# Side-chain choices in a minibinder for phage tail protein X

The target is phage tail protein X: MPVNIRANQNETVDALCWRYYGRTAGVTEAVLQANPGLADNGPVLPHGLPVNMPEAQTSAPQRQMVNLWD

The starting minibinder is: SDKMLEARIRRNIARWQAMMRQMDEEDLTAAELEASLKQLQDGMPGMERRIANAGNIDMDLVDLFRYHFFALERELRRHIREANQ

This is the structural model for those sequences.
């Protein structure tokens, strides 16, 4: 079930993903897609910014790697 | 449009920061790291061409983009060396 959480002070997208999901691969791409313009806030998100956290799938038999190009 | 390119650049930087974190938090194999380095290097010529063809792109953002690209490339090479020890 998707959830909105709020960015902590001085938190970047990768840190937010790590905090909520425990990983960045697969989920960073999904969060950026679910939150248009999120990256436009710069490297550090505004404190308290609500971010939609999509439901993550745990399906791959091999470790997923971050996809480096949009 | 130039605004869409700028947004894409910012999304790519966010992905690269996510890769930096994955490298710091997970024990990645040399093969995984080498695949990521190849992916990074393979995408750069196309993006530089788009930047070169842009009419009115924020050059401070382009500088930031290149900084983050080379930072990630350097860290990937470092992690590959360490994974091969």
């Amino acid at each position: 079930m998707p959830v909105n959480i709020r960015a902590n002070q001085n938190e970047t997208v990768d840190a937010l993903c790590w905090r909520y999901y425990g990983r960045t691969a697969g989920v960073t791409e999904a969060v950026l897609q679910a939150n248009p313009g999120l990256a436009d806030n710069g490297p550090v998100l505004p404190h308290g910014l609500p971010v939609n956290m999509p439901e993550a799938q745990t399906s791959a038999p091999q470790r997923q790697m971050v996809n480096l190009w949009d | 449009s130039d605004k869409m390119l700028e947004a894409r650049i910012r999304r790519n930087i966010a992905r690269w920061q996510a890769m930096m974190r994955q490298m710091d938090e997970e024990d990645l194999t040399a093969a995984e790291l080498e695949a990521s380095l190849k992916q990074l290097q393979d995408g750069m010529p196309g993006m530089e061409r788009r930047i070169a063809n842009a009419g009115n792109i924020d050059m401070d953002l382009v500088d930031l983009f290149r900084y983050h690209f080379f930072a990630l490339e350097r860290e990937l090479r470092r992690h590959i060396r360490e994974a091969n020890q």

The structures and binding effects here are all computed, not measured, and could be mistaken.

## Along the target's C-terminal stretch

The first variant is D27P, in the loop after binder helix 1, where the backbone of D27 hydrogen-bonds to target R63. So here's the deal with D27P: it is predicted to bind worse than the starting design, which remains the running best. P27 makes no lasting contact, and binder A14 and R15 lose packing too. Proline lacks an amide hydrogen and restricts the backbone, either of which could disrupt this loop's hold on the target.

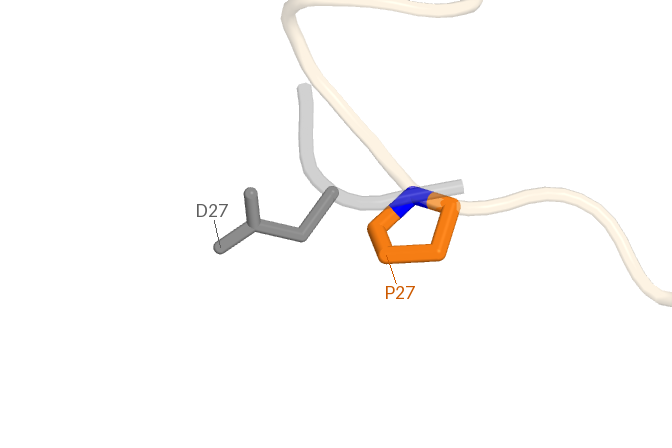
D27P, with no target residue near enough to draw; close-ups show the old side chain in gray, the new one in orange and target residues in blue. Only one of the repeated predictions is pictured each time, with dashes for its possible hydrogen bonds; some don't hold up in repeat predictions, and the text doesn't count them.

N12Y replaces a helix 1 asparagine that rests against target W69 and hydrogen-bonds to the backbone of target D70. When introduced into this binder, N12Y is predicted to impair binding. The variant has no reliable placement on the target, so its contacts are unknown. Tyrosine is probably too long to reproduce that close hydrogen bond.

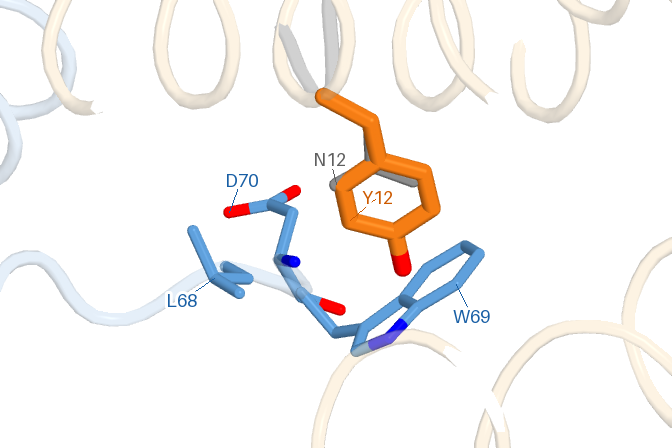
N12Y, overlaid on the earlier pose, with target L68, W69 and D70.

E25Y/L72W changes both E25 in helix 1, which lies against target W18, and L72 in helix 3, which only grazes target L68. The computed effect on binding is strongly detrimental. No dependable bound arrangement emerges. The larger rings may crowd the interface or the binder's own helices, but the pair doesn't tell us which substitution is responsible.

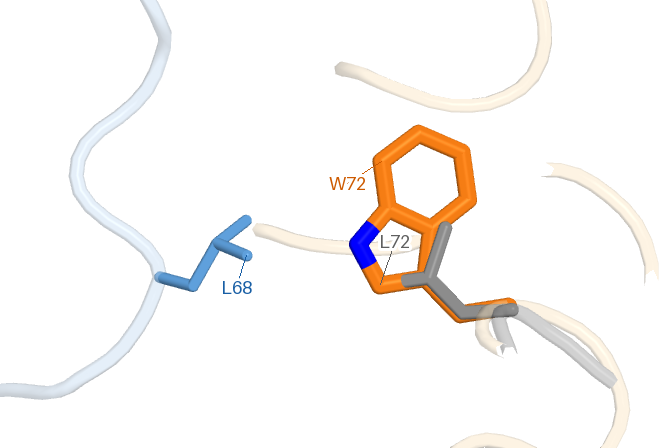
L72W, overlaid on the earlier pose, with target L68.

## Helices 1 and 2 against target D14 and W69

In R21L/L40F, the helix 1 arginine being replaced forms a salt bridge with target D14 and touches target A15, W18 and T24. L40, in helix 2, sits against target L68 and W69, with its backbone hydrogen-bonded to W69. With R21L/L40F, predicted affinity falls. F40 keeps the old contacts, whereas L21 has no stable partner, and binder R10 and A14 lose their packing. That points to the missing arginine as the likelier cause.

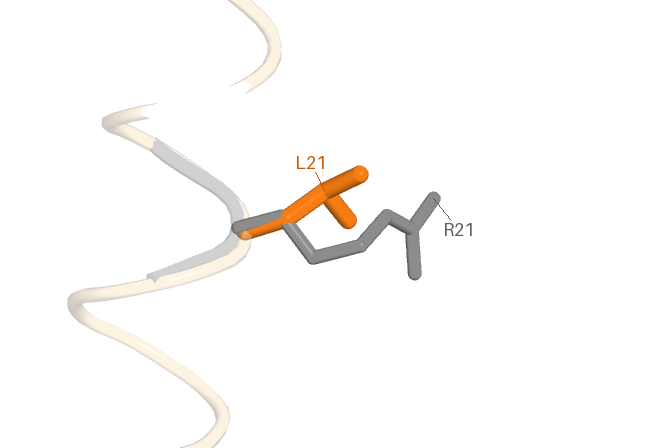
R21L, with the old binder overlaid on the new pose and no target residue near enough to draw.

L40Y changes only that helix 2 leucine beside target L68 and W69. Here's the deal with this variant: it is predicted to bind better, and it becomes the running best. Y40 keeps the same packing partners and backbone hydrogen bond, while binder Q39 loses touch with target L68. The contacts alone don't explain the gain, though a broad aromatic ring may fit that surface more closely. Phenylalanine might do likewise, but it is never tested apart from R21L.

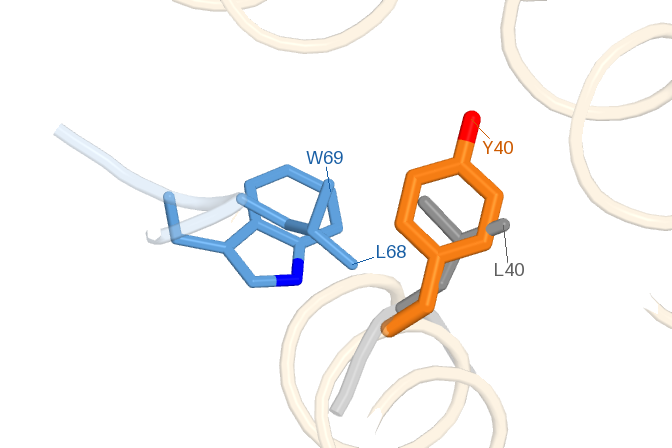
L40Y beside target L68 and W69.

## The middle of helix 1

With L40Y carried forward, R15A removes an arginine that touches target E29 and W69, hydrogen-bonds to the backbone of target N67 and forms a salt bridge with target D70. Introducing R15A is expected to impair binding severely. The binder can no longer be placed with any certainty. A methyl group is presumably too small to fill this central site.

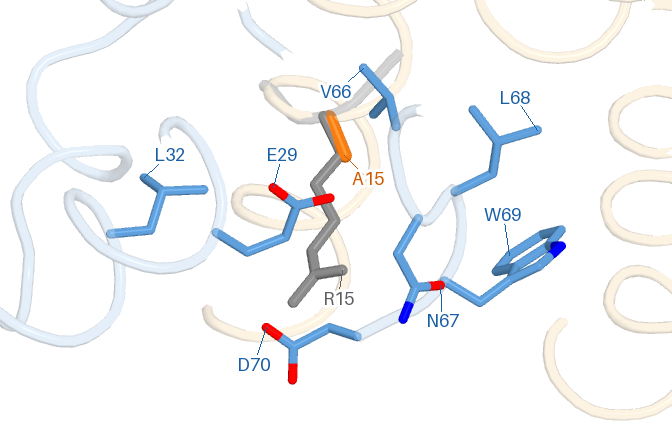
R15A, overlaid on the earlier pose, with target E29, L32 and V66 through D70.

R21P returns to the arginine that pairs with target D14 and leans on target W18. Its effect on modelled binding is highly detrimental, and there is no trustworthy complex to inspect. Besides removing the charge, proline interrupts helical hydrogen bonding, so it may distort the helix that supplies much of the interface.

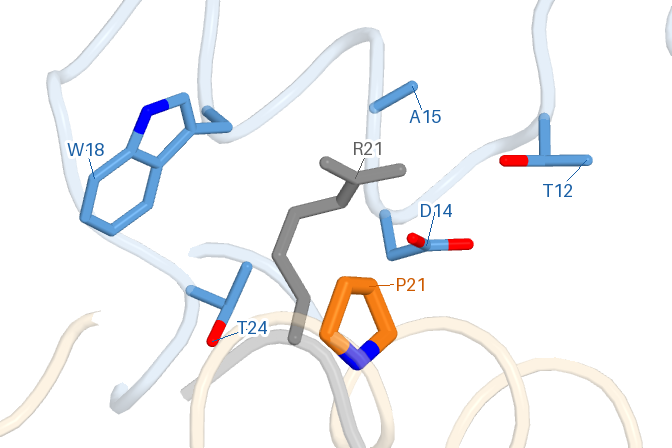
R21P, overlaid on the earlier pose, with target T12, D14, A15, W18 and T24.

A14R puts a long, charged side chain where alanine touches target L32. With A14R, computed affinity falls sharply. R14 finds no consistent partner, binder R10 loses target A39 and D40, and binder R15 loses target E29. The likely problem is that the nonpolar surface around target L32 cannot compensate arginine for the water it must shed.

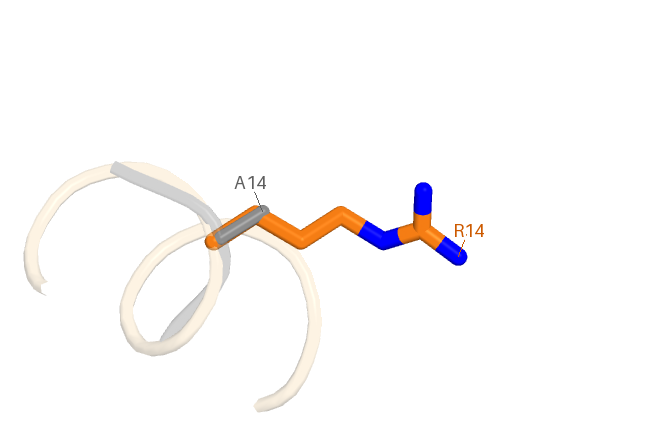
A14R, with the old binder overlaid on the new pose and no target residue within drawing range.

R21E reverses the charge of the residue salt-bridged to target D14. The deal with R21E is that it is predicted to bind far worse. E21 holds no lasting contact, and binder R10 and A14 again lose their packing. Repulsion from target D14 is plausible, and together with the leucine and proline results it suggests that this site needs arginine's positive charge and reach.

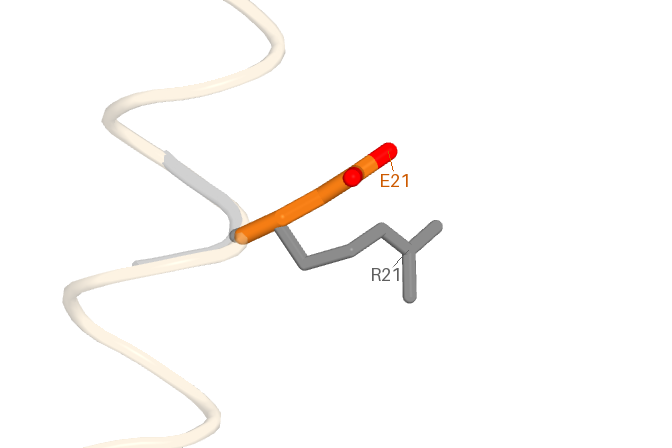
R21E, with the old binder overlaid on the new pose and no target residue close enough to show.

R15T/E32Q alters the arginine paired with target D70 and a helix 2 glutamate that pairs with target R63 and touches target M65. In this binder, the two together are predicted to impair binding greatly. T15 only brushes its target neighbours, and Q32 keeps target M65 but loses the salt bridge. Threonine is short and a poor helix former, though either substitution could account for the loss.

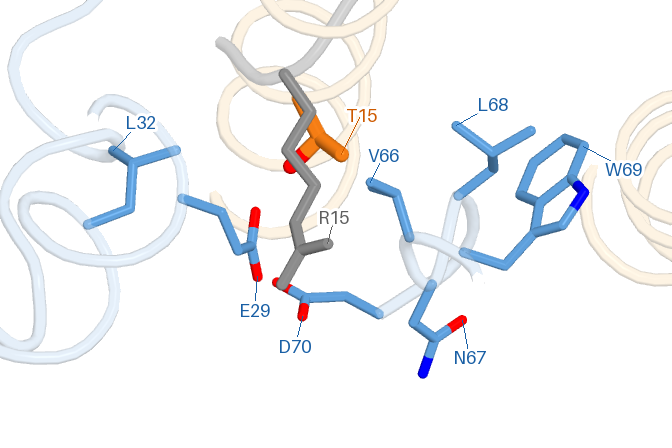
R15T among target E29, L32 and V66 through D70.

A14I/R15L changes two neighbours: the alanine on target L32, and the arginine that reaches target E29, N67, W69 and D70. The predicted effect on binding is strongly favorable, and this variant becomes the running best. I14 now touches target V13 and A39 as well as L32. L15 lies against target E29, L32, V66 and D70, without arginine's salt bridge or hydrogen bond. Elsewhere, binder Q39 regains target L68, while binder R10 loses target D40 and binder F69 loses target W69.

Covering the hydrophobic patch around target L32 probably outweighs the lost polar interactions. That would fit alanine and threonine being too small at binder position 15, and arginine too polar at 14. Neither substitution is tested alone, so the credit belongs to the pair.

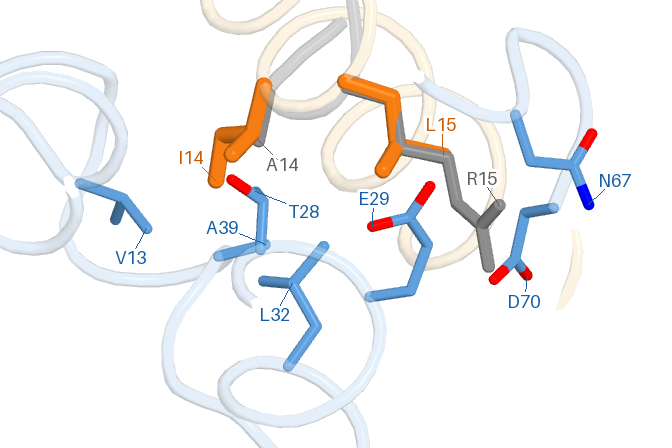
A14I/R15L with target V13, T28, E29, L32, A39, N67 and D70.

On the running best, now A14I/R15L/L40Y, Q22L replaces a glutamine that hydrogen-bonds to the backbone of target Q64 and V66 and nestles against target M65 and V66. With Q22L, expected affinity drops steeply. L22 retains only the contact with target M65. Leucine cannot satisfy backbone polar groups, so it likely fails to hold this target loop in place as the amide does.

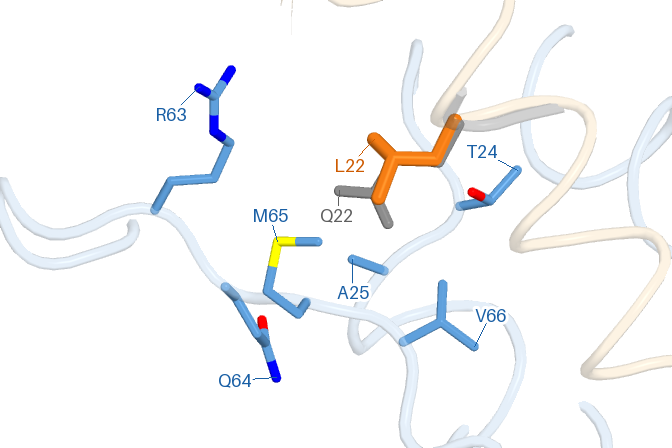
Q22L with target T24, A25 and R63 through V66.

L15I swaps the leucine touching target E29, L32, V66 and D70 for its isomer. Here's the deal with L15I: modelled binding is far worse. I15 keeps those partners except D70, binder R11 loses its salt bridge to target D70, and binder N12 slips off target W69. A new hydrogen bond from binder R50 to the target W69 backbone apparently doesn't compensate. Shape seems to matter here, with branching next to the backbone perhaps unsettling the end of the target chain.

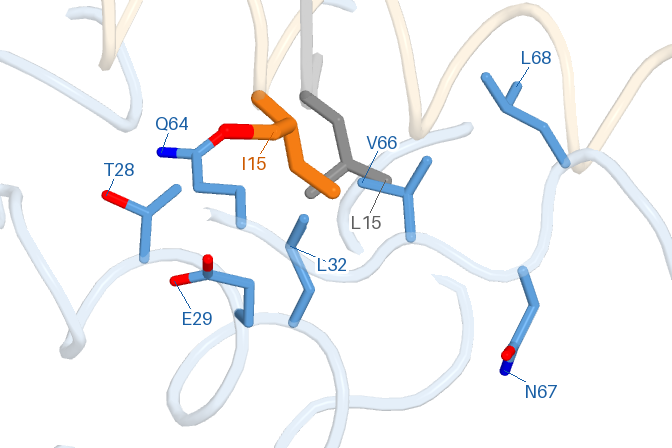
L15I with target T28, E29, L32, Q64, V66, N67 and L68.

## Toward the end of helix 1 and the adjoining loop

E25S shortens the glutamate lying against target W18. When introduced into this binder, E25S has essentially no predicted effect on binding, and it is not carried forward. S25 still touches target W18, so neither the charge nor the length appears essential. The E25Y/L72W result could still reflect either bulky ring.

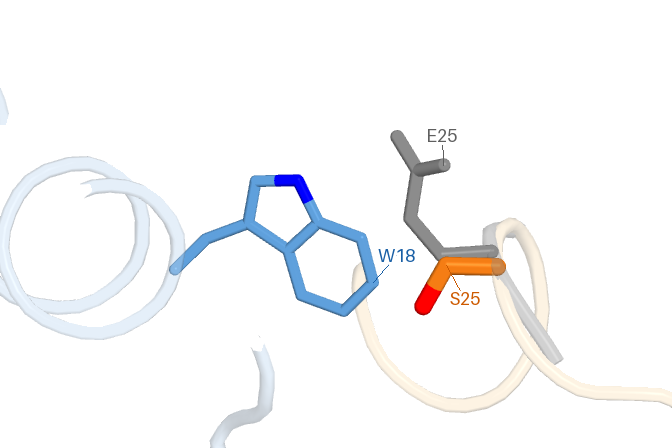
E25S beside target W18.

A18L enlarges an alanine that fits against target T24, T28 and V66, with its backbone hydrogen-bonded to T24. The effect on computed binding is severely detrimental. No bound position can be assigned reliably. The helix probably approaches the target too closely here to leave room for leucine.

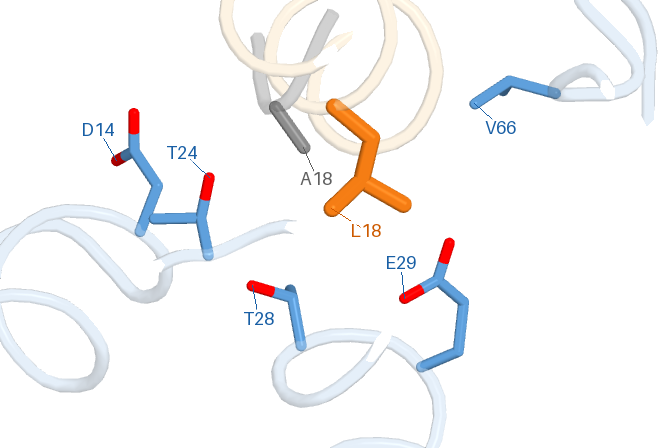
A18L, overlaid on the earlier pose, with target D14, T24, T28, E29 and V66.

E26F replaces the loop glutamate that forms a salt bridge with target R63. With E26F, predicted affinity falls a long way. F26 settles against target A25, P61 and Q62, and binder I13 and Q22 pick up contacts. However, binder R11 loses target D70 and binder N12 loses target W69. The ring may draw the complex into an arrangement whose new packing is worth less than the salt bridges it gives up.

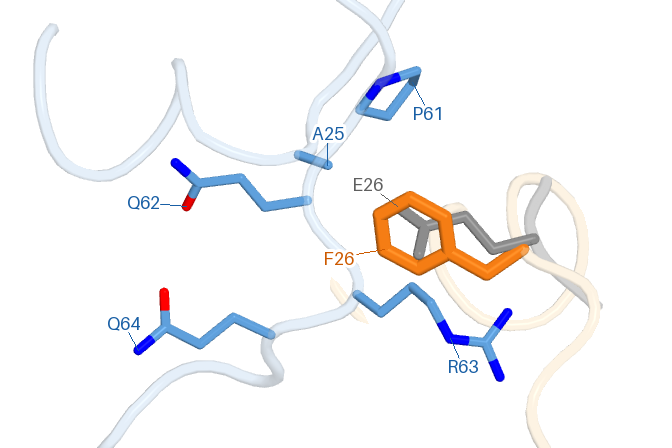
E26F, with the old binder overlaid on the new pose, beside target A25 and P61 through Q64.

## Helix 2 beside target W69

M47F puts a ring in place of a helix 2 methionine touching target W69. The deal with M47F is that it is expected to bind far worse. F47 still touches that tryptophan, and binder L15 and Y40 gain contacts with target T28 and V66, respectively. But binder N12 loses both target W69 and its hydrogen bond to target D70, and binder R11 loses packing against D70. A rigid ring may displace the target's tail where flexible methionine accommodates it.

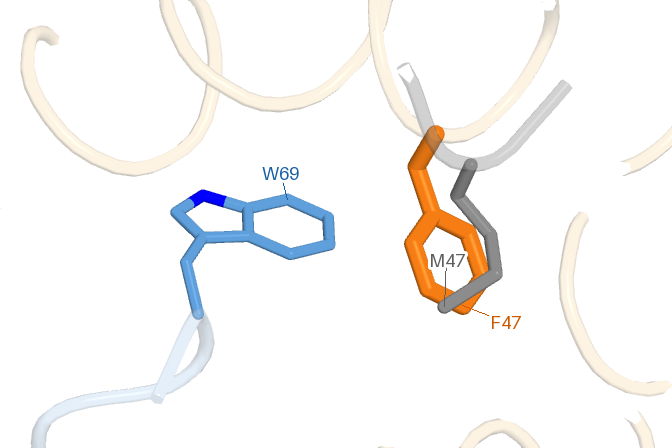
M47F beside target W69.

## The whole interface

The best design overall carries A14I/R15L/L40Y. It is predicted to bind far better than the starting design, and its interface is modelled with confidence.

Its sequence is: SDKMLEARIRRNIILWQAMMRQMDEEDLTAAELEASLKQYQDGMPGMERRIANAGNIDMDLVDLFRYHFFALERELRRHIREANQ

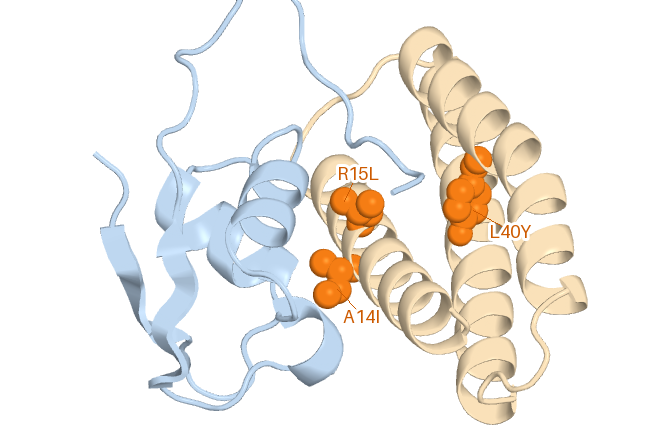
The final complex, with the target in pale blue, the binder in pale orange and the A14I/R15L/L40Y side chains as orange spheres.

## What this target wants from a binder

The predictions favor a helix 1 that covers the hydrophobic patch around target L32, with isoleucine at binder position 14 alongside leucine at 15. Farther along, they favor a small residue at 18, arginine at 21 to pair with target D14, and glutamine at 22 to hydrogen-bond to the target backbone.

Around target L68, W69 and D70, the favored binder has tyrosine at 40, flexible methionine at 47 and a compact amide at 12, with R11 supplying a salt bridge. Binder W16, M19 and M44 also line this region, though they are untested. Near target R63, the predictions favor keeping binder E26 acidic, and possibly E32, while binder position 25 tolerates serine.

They argue against proline at binder positions 21 or 27, arginine at 14, an acid at 21, short or beta-branched residues at 15, and extra bulk at 12, 18 or 47. Nor do they favor hydrophobicity everywhere: it seems to pay around target L32, but nonpolar replacements for binder Q22 or E26 carry a large predicted cost.